# Recognition of a histidine kinase surface by a nanobody

The surface covered by this nanobody was largely helical, with hydrophobic side chains lying among charged and polar ones. It belonged to a histidine kinase from an unclassified Hymenobacter, and the sequence may represent a single domain.

Target: MLNPFEFQQARVKQVVFKSRLRSVLYGVRDAEPDLCALPANPLHQWVEQHLRPSYPAAAELPQLDAVLRRQLARGQALLDQYRRGRIEEARAGLTALDADAAEIDGLLQSLEQQGAAA

Starting nanobody: EVQLLESGGGLVQPGGSLRLSCAASGRISDDYGIGWFRQAPGKGREFVATIVWSVGVTYYGDSVKGRFTISRDNSKNTAYLQMNSLRAEDTAVYYCAALNVLKDVKPDGSGAEYWGQGTQVTVSS

The two are predicted to dock like this:
Amino acid sequence: MLNPFEFQQARVKQVVFKSRLRSVLYGVRDAEPDLCALPANPLHQWVEQHLRPSYPAAAELPQLDAVLRRQLARGQALLDQYRRGRIEEARAGLTALDADAAEIDGLLQSLEQQGAAA
Amino acid sequence: EVQLLESGGGLVQPGGSLRLSCAASGRISDDYGIGWFRQAPGKGREFVATIVWSVGVTYYGDSVKGRFTISRDNSKNTAYLQMNSLRAEDTAVYYCAALNVLKDVKPDGSGAEYWGQGTQVTVSS
Repeated sequence: MLNPFEFQQARVKQVVFKSRLRSVLYGVRDAEPDLCALPANPLHQWVEQHLRPSYPAAAELPQLDAVLRRQLARGQALLDQYRRGRIEEARAGLTALDADAAEIDGLLQSLEQQGAAA
Repeated sequence: EVQLLESGGGLVQPGGSLRLSCAASGRISDDYGIGWFRQAPGKGREFVATIVWSVGVTYYGDSVKGRFTISRDNSKNTAYLQMNSLRAEDTAVYYCAALNVLKDVKPDGSGAEYWGQGTQVTVSS
């Protein structure tokens, strides 16, 4: 069972990812080559290293896997648009990540509440 | 490399307030946060509060939520911990730490890369 501090660290990883992607699309920083690669994503790494071993049968895990993949694919598409000079289209696409982030947060909250009830 | 210096500790009556400072040498990277941990005599070190430097997100330990506020001043490279409604149970040495938010830190602070030397807070009648 993971404690609330560990879930808060996971949420921070998600927030920093979105902030990093936004900074790239606004020209504040360059993207590292694997910014949207699943194996390099810190939240995905945390899921595999800590969450899945602690909650191996939870119904939320397949849903979390799906939304992380979708978010990263969406993020990569925005980076590709930006690199092709479609700057405003890429920036406009950031709002689609809000739904992904909300879904991720809801799944983490559901798992956190299961640990507290046990 | 970052060096951290805490200040602002002291003796205060229950119900009082105190503000701790954590001054960092050098620039804090976007991947870092400044956290506070505390250790009472004979007890393990426990998490108090964190601020994520790049985005300003804060989170708190359950025992201090609603009473303590962490903030930052980027121009001074300093984090602050405002401690209100202090209780005897808040008596401890308070340490600031720099943590890479993309890595995992345990609730006792294990895994944080840089630590201050600590400042004593005593809440006593």

All structures and binding effects were predicted by computation; none was measured experimentally. Numbering is sequential along each chain rather than by an antibody scheme.

Initially, the binder's framework residue Phe47 and CDR2 residues Val52, Val55 and Tyr59 covered target Phe5, Gln8, Val12 and Val15. CDR3 stretched from target Phe5 to Pro42 and His50, while Asp30 and Asp31 in CDR1 paired with target Arg29 and Arg20, respectively.

## 1. V105T

Once V105T was introduced, the predicted interaction persisted essentially unaltered. In CDR3, threonine retained valine's backbone hydrogen bond to target Gln9 and added contact with Phe5, without evident benefit. The starting design remained the running best.

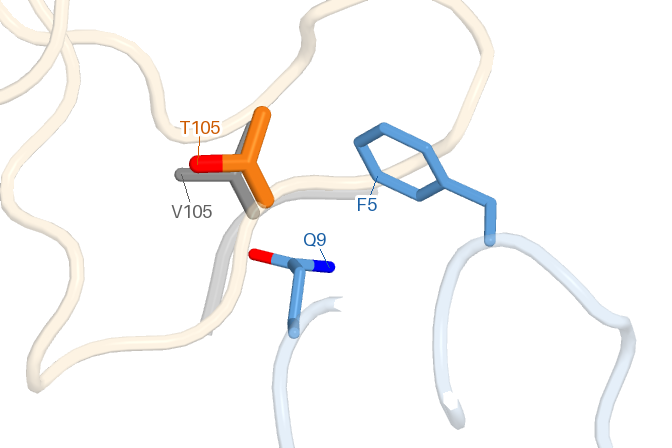
V105T beside target Phe5 and Gln9, with the old side chain gray, the new one orange and target residues blue. Throughout, dashed lines are the polar contacts of just the one model drawn; some don't hold up in repeat predictions, and the text doesn't count them.

## 2. V101P and E113Q

The predicted consequence of V101P with E113Q was weakened binding, and neither CDR3 swap was kept. Residue 101 exchanged contact with target Val12 for Val16 and a backbone hydrogen bond to Lys13, while binder Asp30 lost its salt bridge. Residue 113 made no lasting contact in either form. Proline may have constrained the loop unfavorably, although its effect was not isolated.

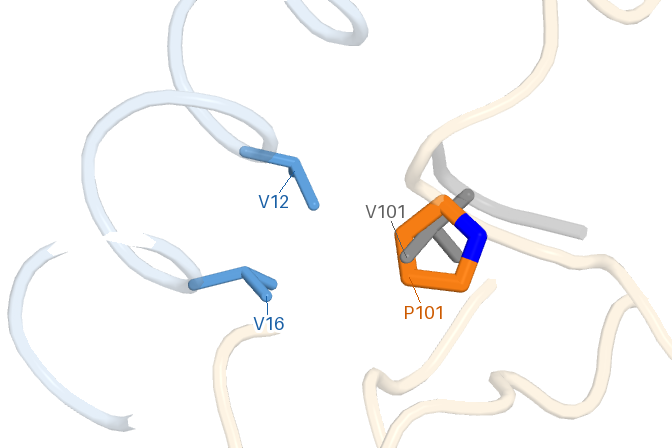
V101P with target Val12 and Val16.

## 3. V105A

V105A appeared inconsequential for computed binding and was left behind. Like threonine, alanine touched target Phe5 and preserved the bond to Gln9. That bond used the backbone, which probably explained the tolerance for different side chains.

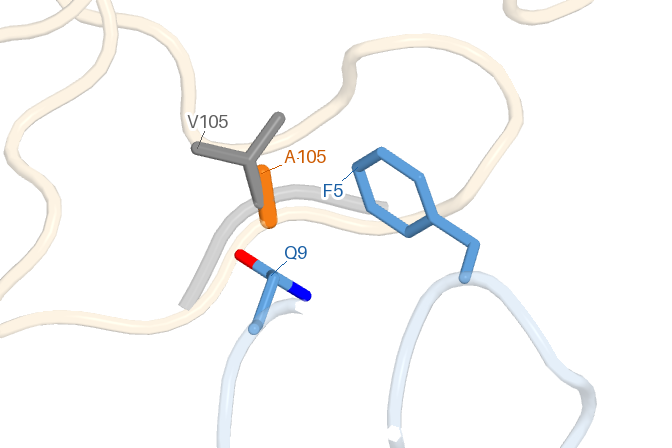
V105A with target Phe5 and Gln9.

## 4. V101L and D104S

Carrying V101L and D104S, the binder formed a far weaker predicted interaction than the running best. In CDR3, Leu101 reached target Val16 as well as Val12, but Ser104 only grazed the surface where aspartate had formed a salt bridge to target Lys13 and a hydrogen bond to His50.

Binder Phe47 gained target Gln8, whereas binder Asp30, Val55 and Tyr59 lost target Arg29, Val15 and Phe5, respectively. This suggested a broad disturbance, attributable to neither swap alone. Both were dropped.

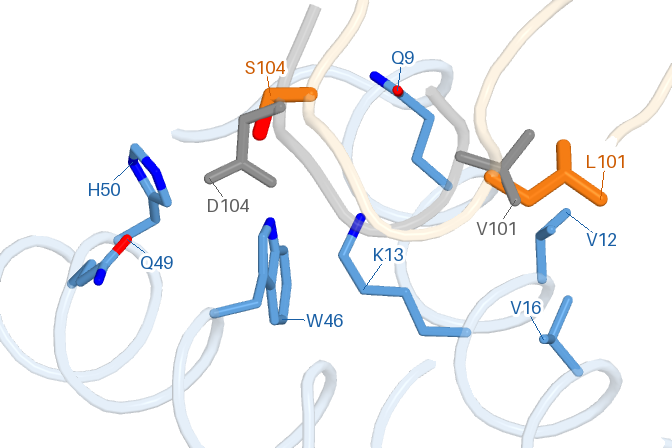
V101L and D104S with target Gln9, Val12, Lys13, Val16 and His50.

## 5. L102D

Following L102D, the target was predicted to be bound better than by the running best. Leucine at this CDR3 position had rested against target Val16 and Pro42. Aspartate kept the Pro42 contact and formed a salt bridge with target Arg20, while binder Val101 took up contact with Val16. The new charge pair apparently outweighed the loss of the one between binder Asp30 and target Arg29. This candidate became the running best.

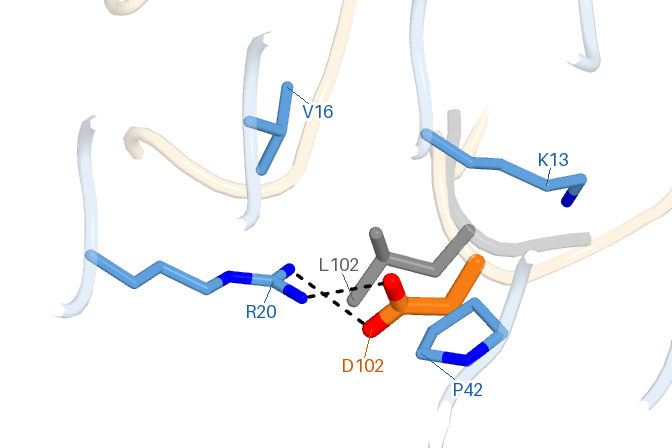
L102D with target Lys13, Val16, Arg20 and Pro42.

## 6. D102L and K106S

With D102L and K106S, the modelled binder held the target less firmly, and both swaps were discarded. Restoring leucine removed the bridge to target Arg20, and binder Val101 left target Val16, although binder Asp30 regained its partner. CDR3 residue 106 merely brushed target Phe5 before and after, making the reversion the likelier cause.

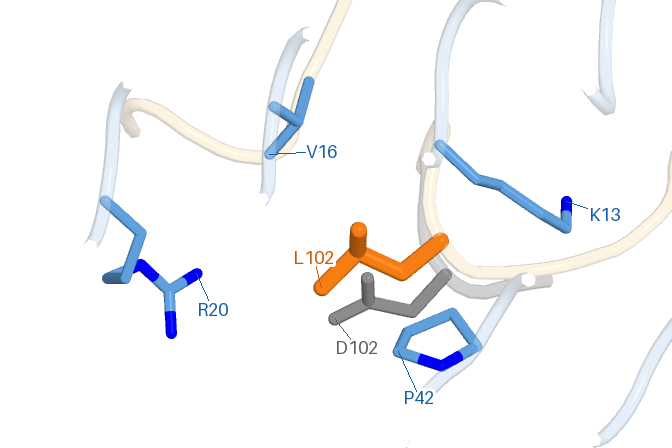
D102L with target Lys13, Val16, Arg20 and Pro42.

## 7. Y59W and D102E

Once Y59W and D102E were introduced, the predicted interaction weakened. Tryptophan in CDR2 kept tyrosine's contacts with target Phe5, Gln8 and Val12 and added Gln9. Glutamate still bridged to target Arg20 and touched Pro42. The contacts therefore did not explain the decline, though either larger side chain might have fitted less comfortably. Neither was retained.

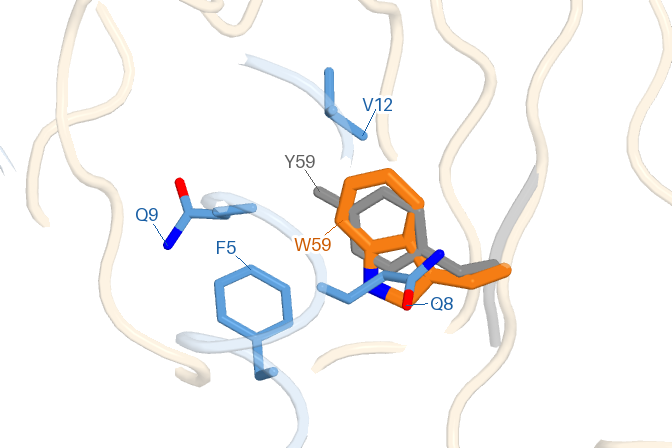
Y59W with target Phe5, Gln8, Gln9 and Val12.

## 8. D31S and K106D

The computed consequence of D31S with K106D was preserved binding. In the running best, binder Asp31 bridged to both target Arg20 and Arg29. Serine offered a hydrogen bond to Arg20 instead, and binder Asp30 picked up Arg29, perhaps compensating. Residue 106 still only skimmed target Phe5 despite its reversed charge. The running best stood.

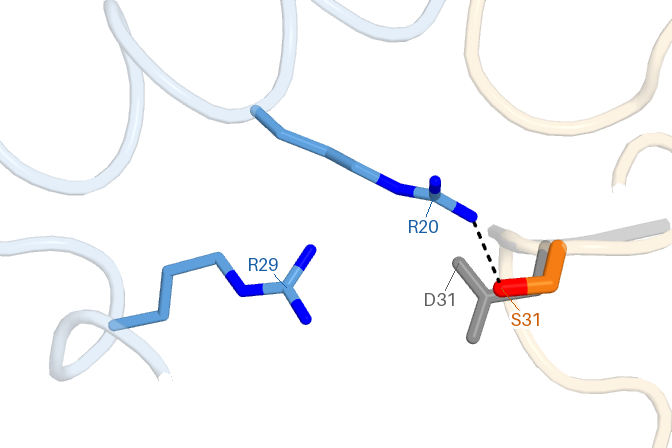
D31S with target Arg20 and Arg29.

## 9. D31N and D104Y

Together, D31N and D104Y appeared beneficial to predicted binding. Asn31 replaced aspartate's salt bridges with a hydrogen bond to target Arg20. Tyr104 gave up the bridge to target Lys13 and the hydrogen bond to His50, instead lying against His50 and Glu6 and hydrogen bonding to the latter. Binder Pro107 also gained target Asn3 and Glu6.

An aromatic ring tipped with a hydroxyl plausibly suited this partly polar patch, but the swaps' contributions could not be separated. Both joined L102D in the running best.

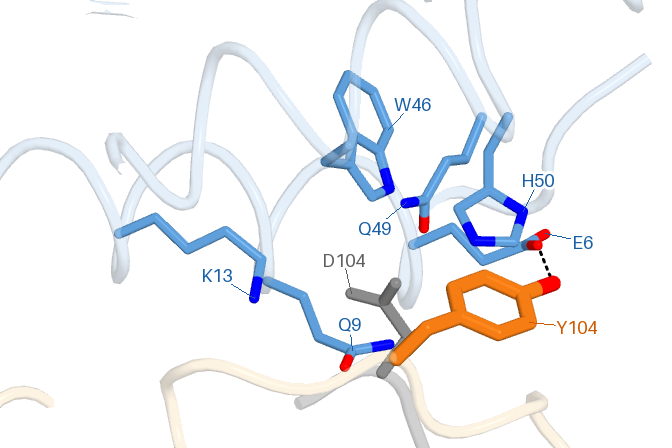
D104Y with target Glu6, Gln9, Lys13, Trp46, Gln49 and His50.

## 10. D102L

Carrying D102L, the binder formed a weaker predicted interaction than the running best. Leucine touched target Pro42 but could not pair with Arg20. Binder Val101 again lost target Val16, and binder Asp30 again recovered its salt bridge. This lone swap isolated the advantage of aspartate, which stayed.

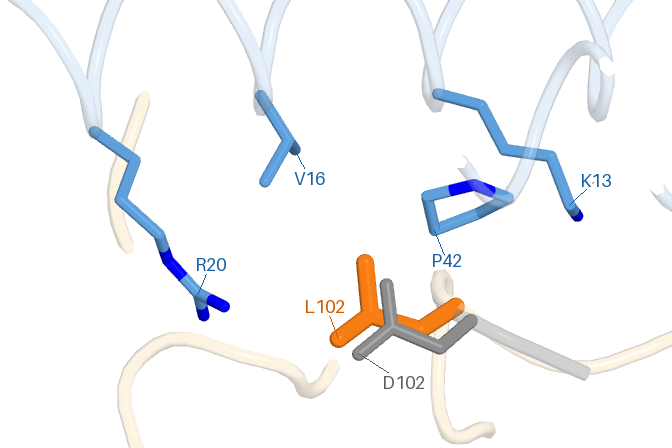
D102L with target Lys13, Val16, Arg20 and Pro42.

## 11. S54I

Following S54I, the target was expected to be bound about as well as by the running best. Serine in CDR2 had made no persistent contact, and isoleucine scarcely reached target Val16 and Ser19, probably burying too little surface to matter. It was not adopted.

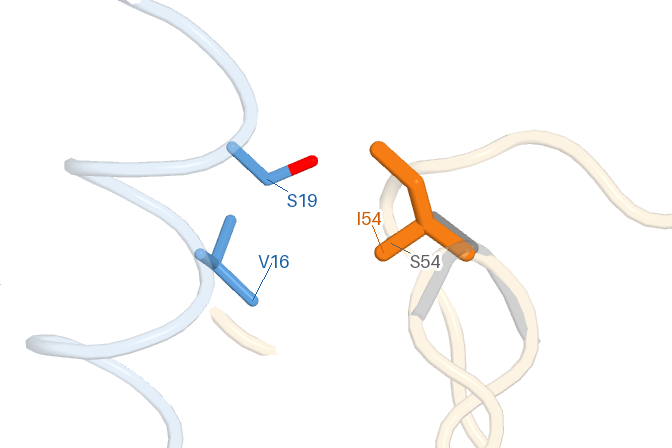
S54I with target Val16 and Ser19.

## 12. L99P and V101L

With L99P and V101L, the modelled binder held the target far less firmly. Leu101 preserved valine's contacts with target Val12, Val16 and Lys13, while Pro99 lost a glancing contact with Phe5. Binder Asn31 and Val55 disengaged from target Arg20 and Val15, although binder Asp30 regained Arg29. Proline's rigidity or leucine's bulk might have displaced CDR3, and neither swap was kept.

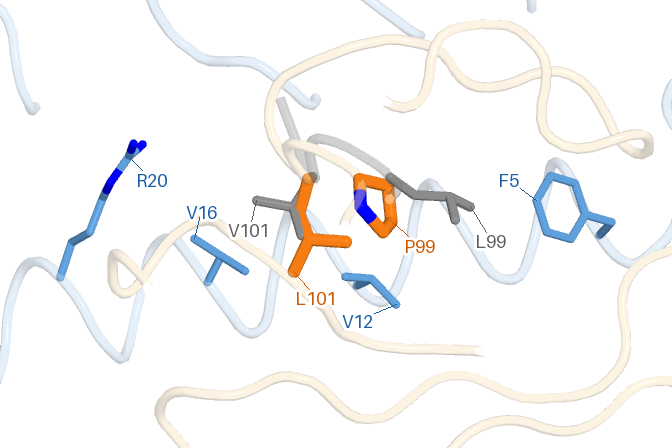
L99P and V101L with target Phe5, Val12, Val16 and Arg20.

## 13. D102Y

Once D102Y was introduced, the computed interaction weakened. Tyrosine lay against target Val16 and Pro42 and hydrogen bonded to Arg20, and the binder's Asp30 bridge returned. These contacts apparently could not replace a charge pair at position 102, so aspartate remained.

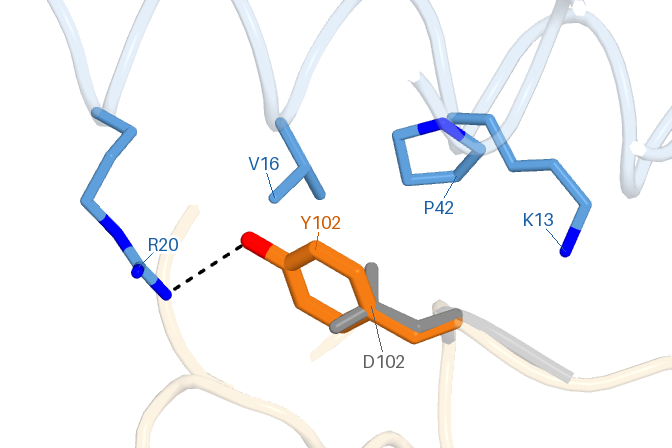
D102Y with target Lys13, Val16, Arg20 and Pro42.

## 14. K106R

The predicted consequence of K106R was preserved binding. Arginine, like lysine, hardly met target Phe5, consistent with a peripheral role for this position. The running best was unchanged.

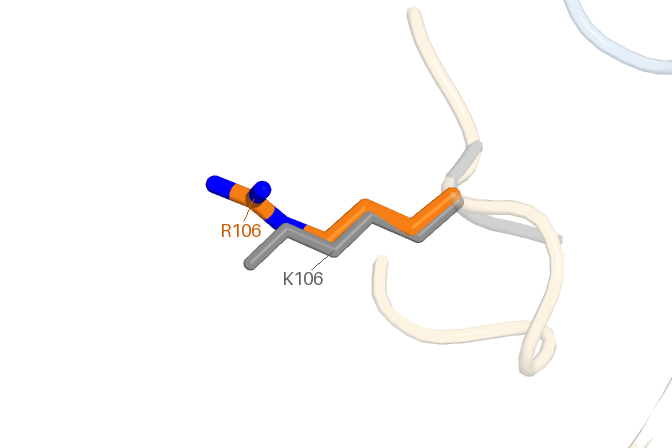
K106R, with no target residue near enough to be drawn.

## 15. V105Y

V105Y appeared inconsequential for predicted binding and was not carried forward. Tyrosine kept the contact with target Phe5 and the backbone bond to Gln9, and also leaned against Gln9. Binder Phe37 gained target Phe5, while binder Tyr59 traded it for target Arg11. The larger ring thus redistributed contacts without a net gain.

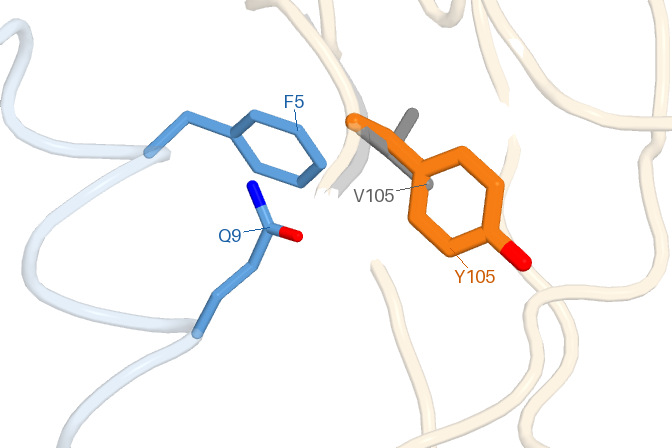
V105Y with target Phe5 and Gln9.

## 16. L99I and D102I

Carrying L99I and D102I, the binder formed a far weaker predicted interaction than the running best. Ile102 touched target Pro42 without the Arg20 bridge, and Ile99 lost leucine's faint contact with target Phe5. Binder Val101 left target Val16 as binder Asp30 regained Arg29. The missing charge probably contributed, and the swap at 99 may have compounded it. Both were rejected.

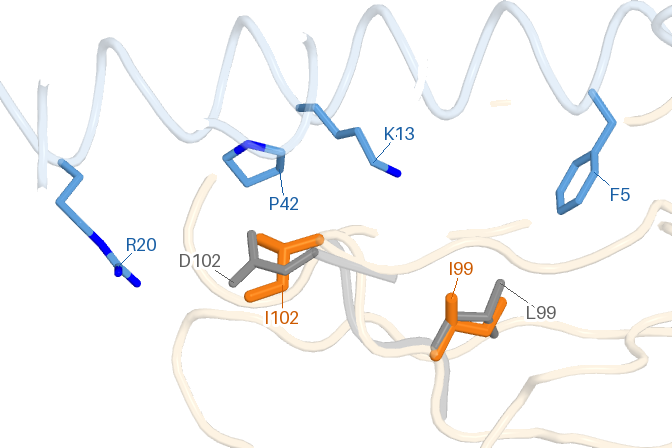
L99I and D102I with target Phe5, Lys13, Arg20 and Pro42.

## What the target wanted from a binder

Candidate 9, carrying D31N, L102D and D104Y, was the overall best, with a confidently modelled interface and far better predicted binding than the start.

Final nanobody: EVQLLESGGGLVQPGGSLRLSCAASGRISDNYGIGWFRQAPGKGREFVATIVWSVGVTYYGDSVKGRFTISRDNSKNTAYLQMNSLRAEDTAVYYCAALNVDKYVKPDGSGAEYWGQGTQVTVSS

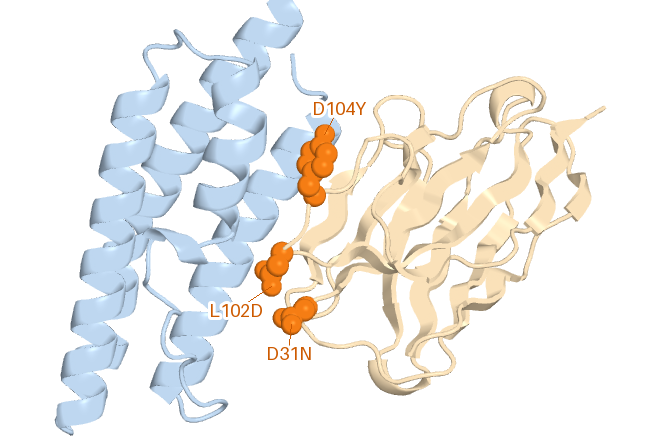
The final complex, with the target pale blue, the binder pale orange and the side chains changed by D31N, L102D and D104Y as orange spheres.

The predictions favored hydrophobic and aromatic cover over target Phe5, Val12, Val15 and Val16, supplied by binder Phe47, Val52, Val55, Tyr59, Val101 and Pro107. CDR3 backbone hydrogen bonds to target Gln9 and Lys13 accompanied it. The clearest preference was for aspartate at binder position 102, facing target Arg20. Tyrosine at 104, against target Glu6 and His50, was favored jointly with a neutral, hydrogen-bonding asparagine at 31.

Binder positions 54, 105 and 106 tolerated change, and the binder's Asp30 salt bridge appeared dispensable. The predictions disfavored hydrophobic or aromatic residues at 102. They also argued against replacing binder Leu99 or Val101, placing serine at 104, or enlarging residues 59 and 102 together, although these cautions rested only on paired swaps.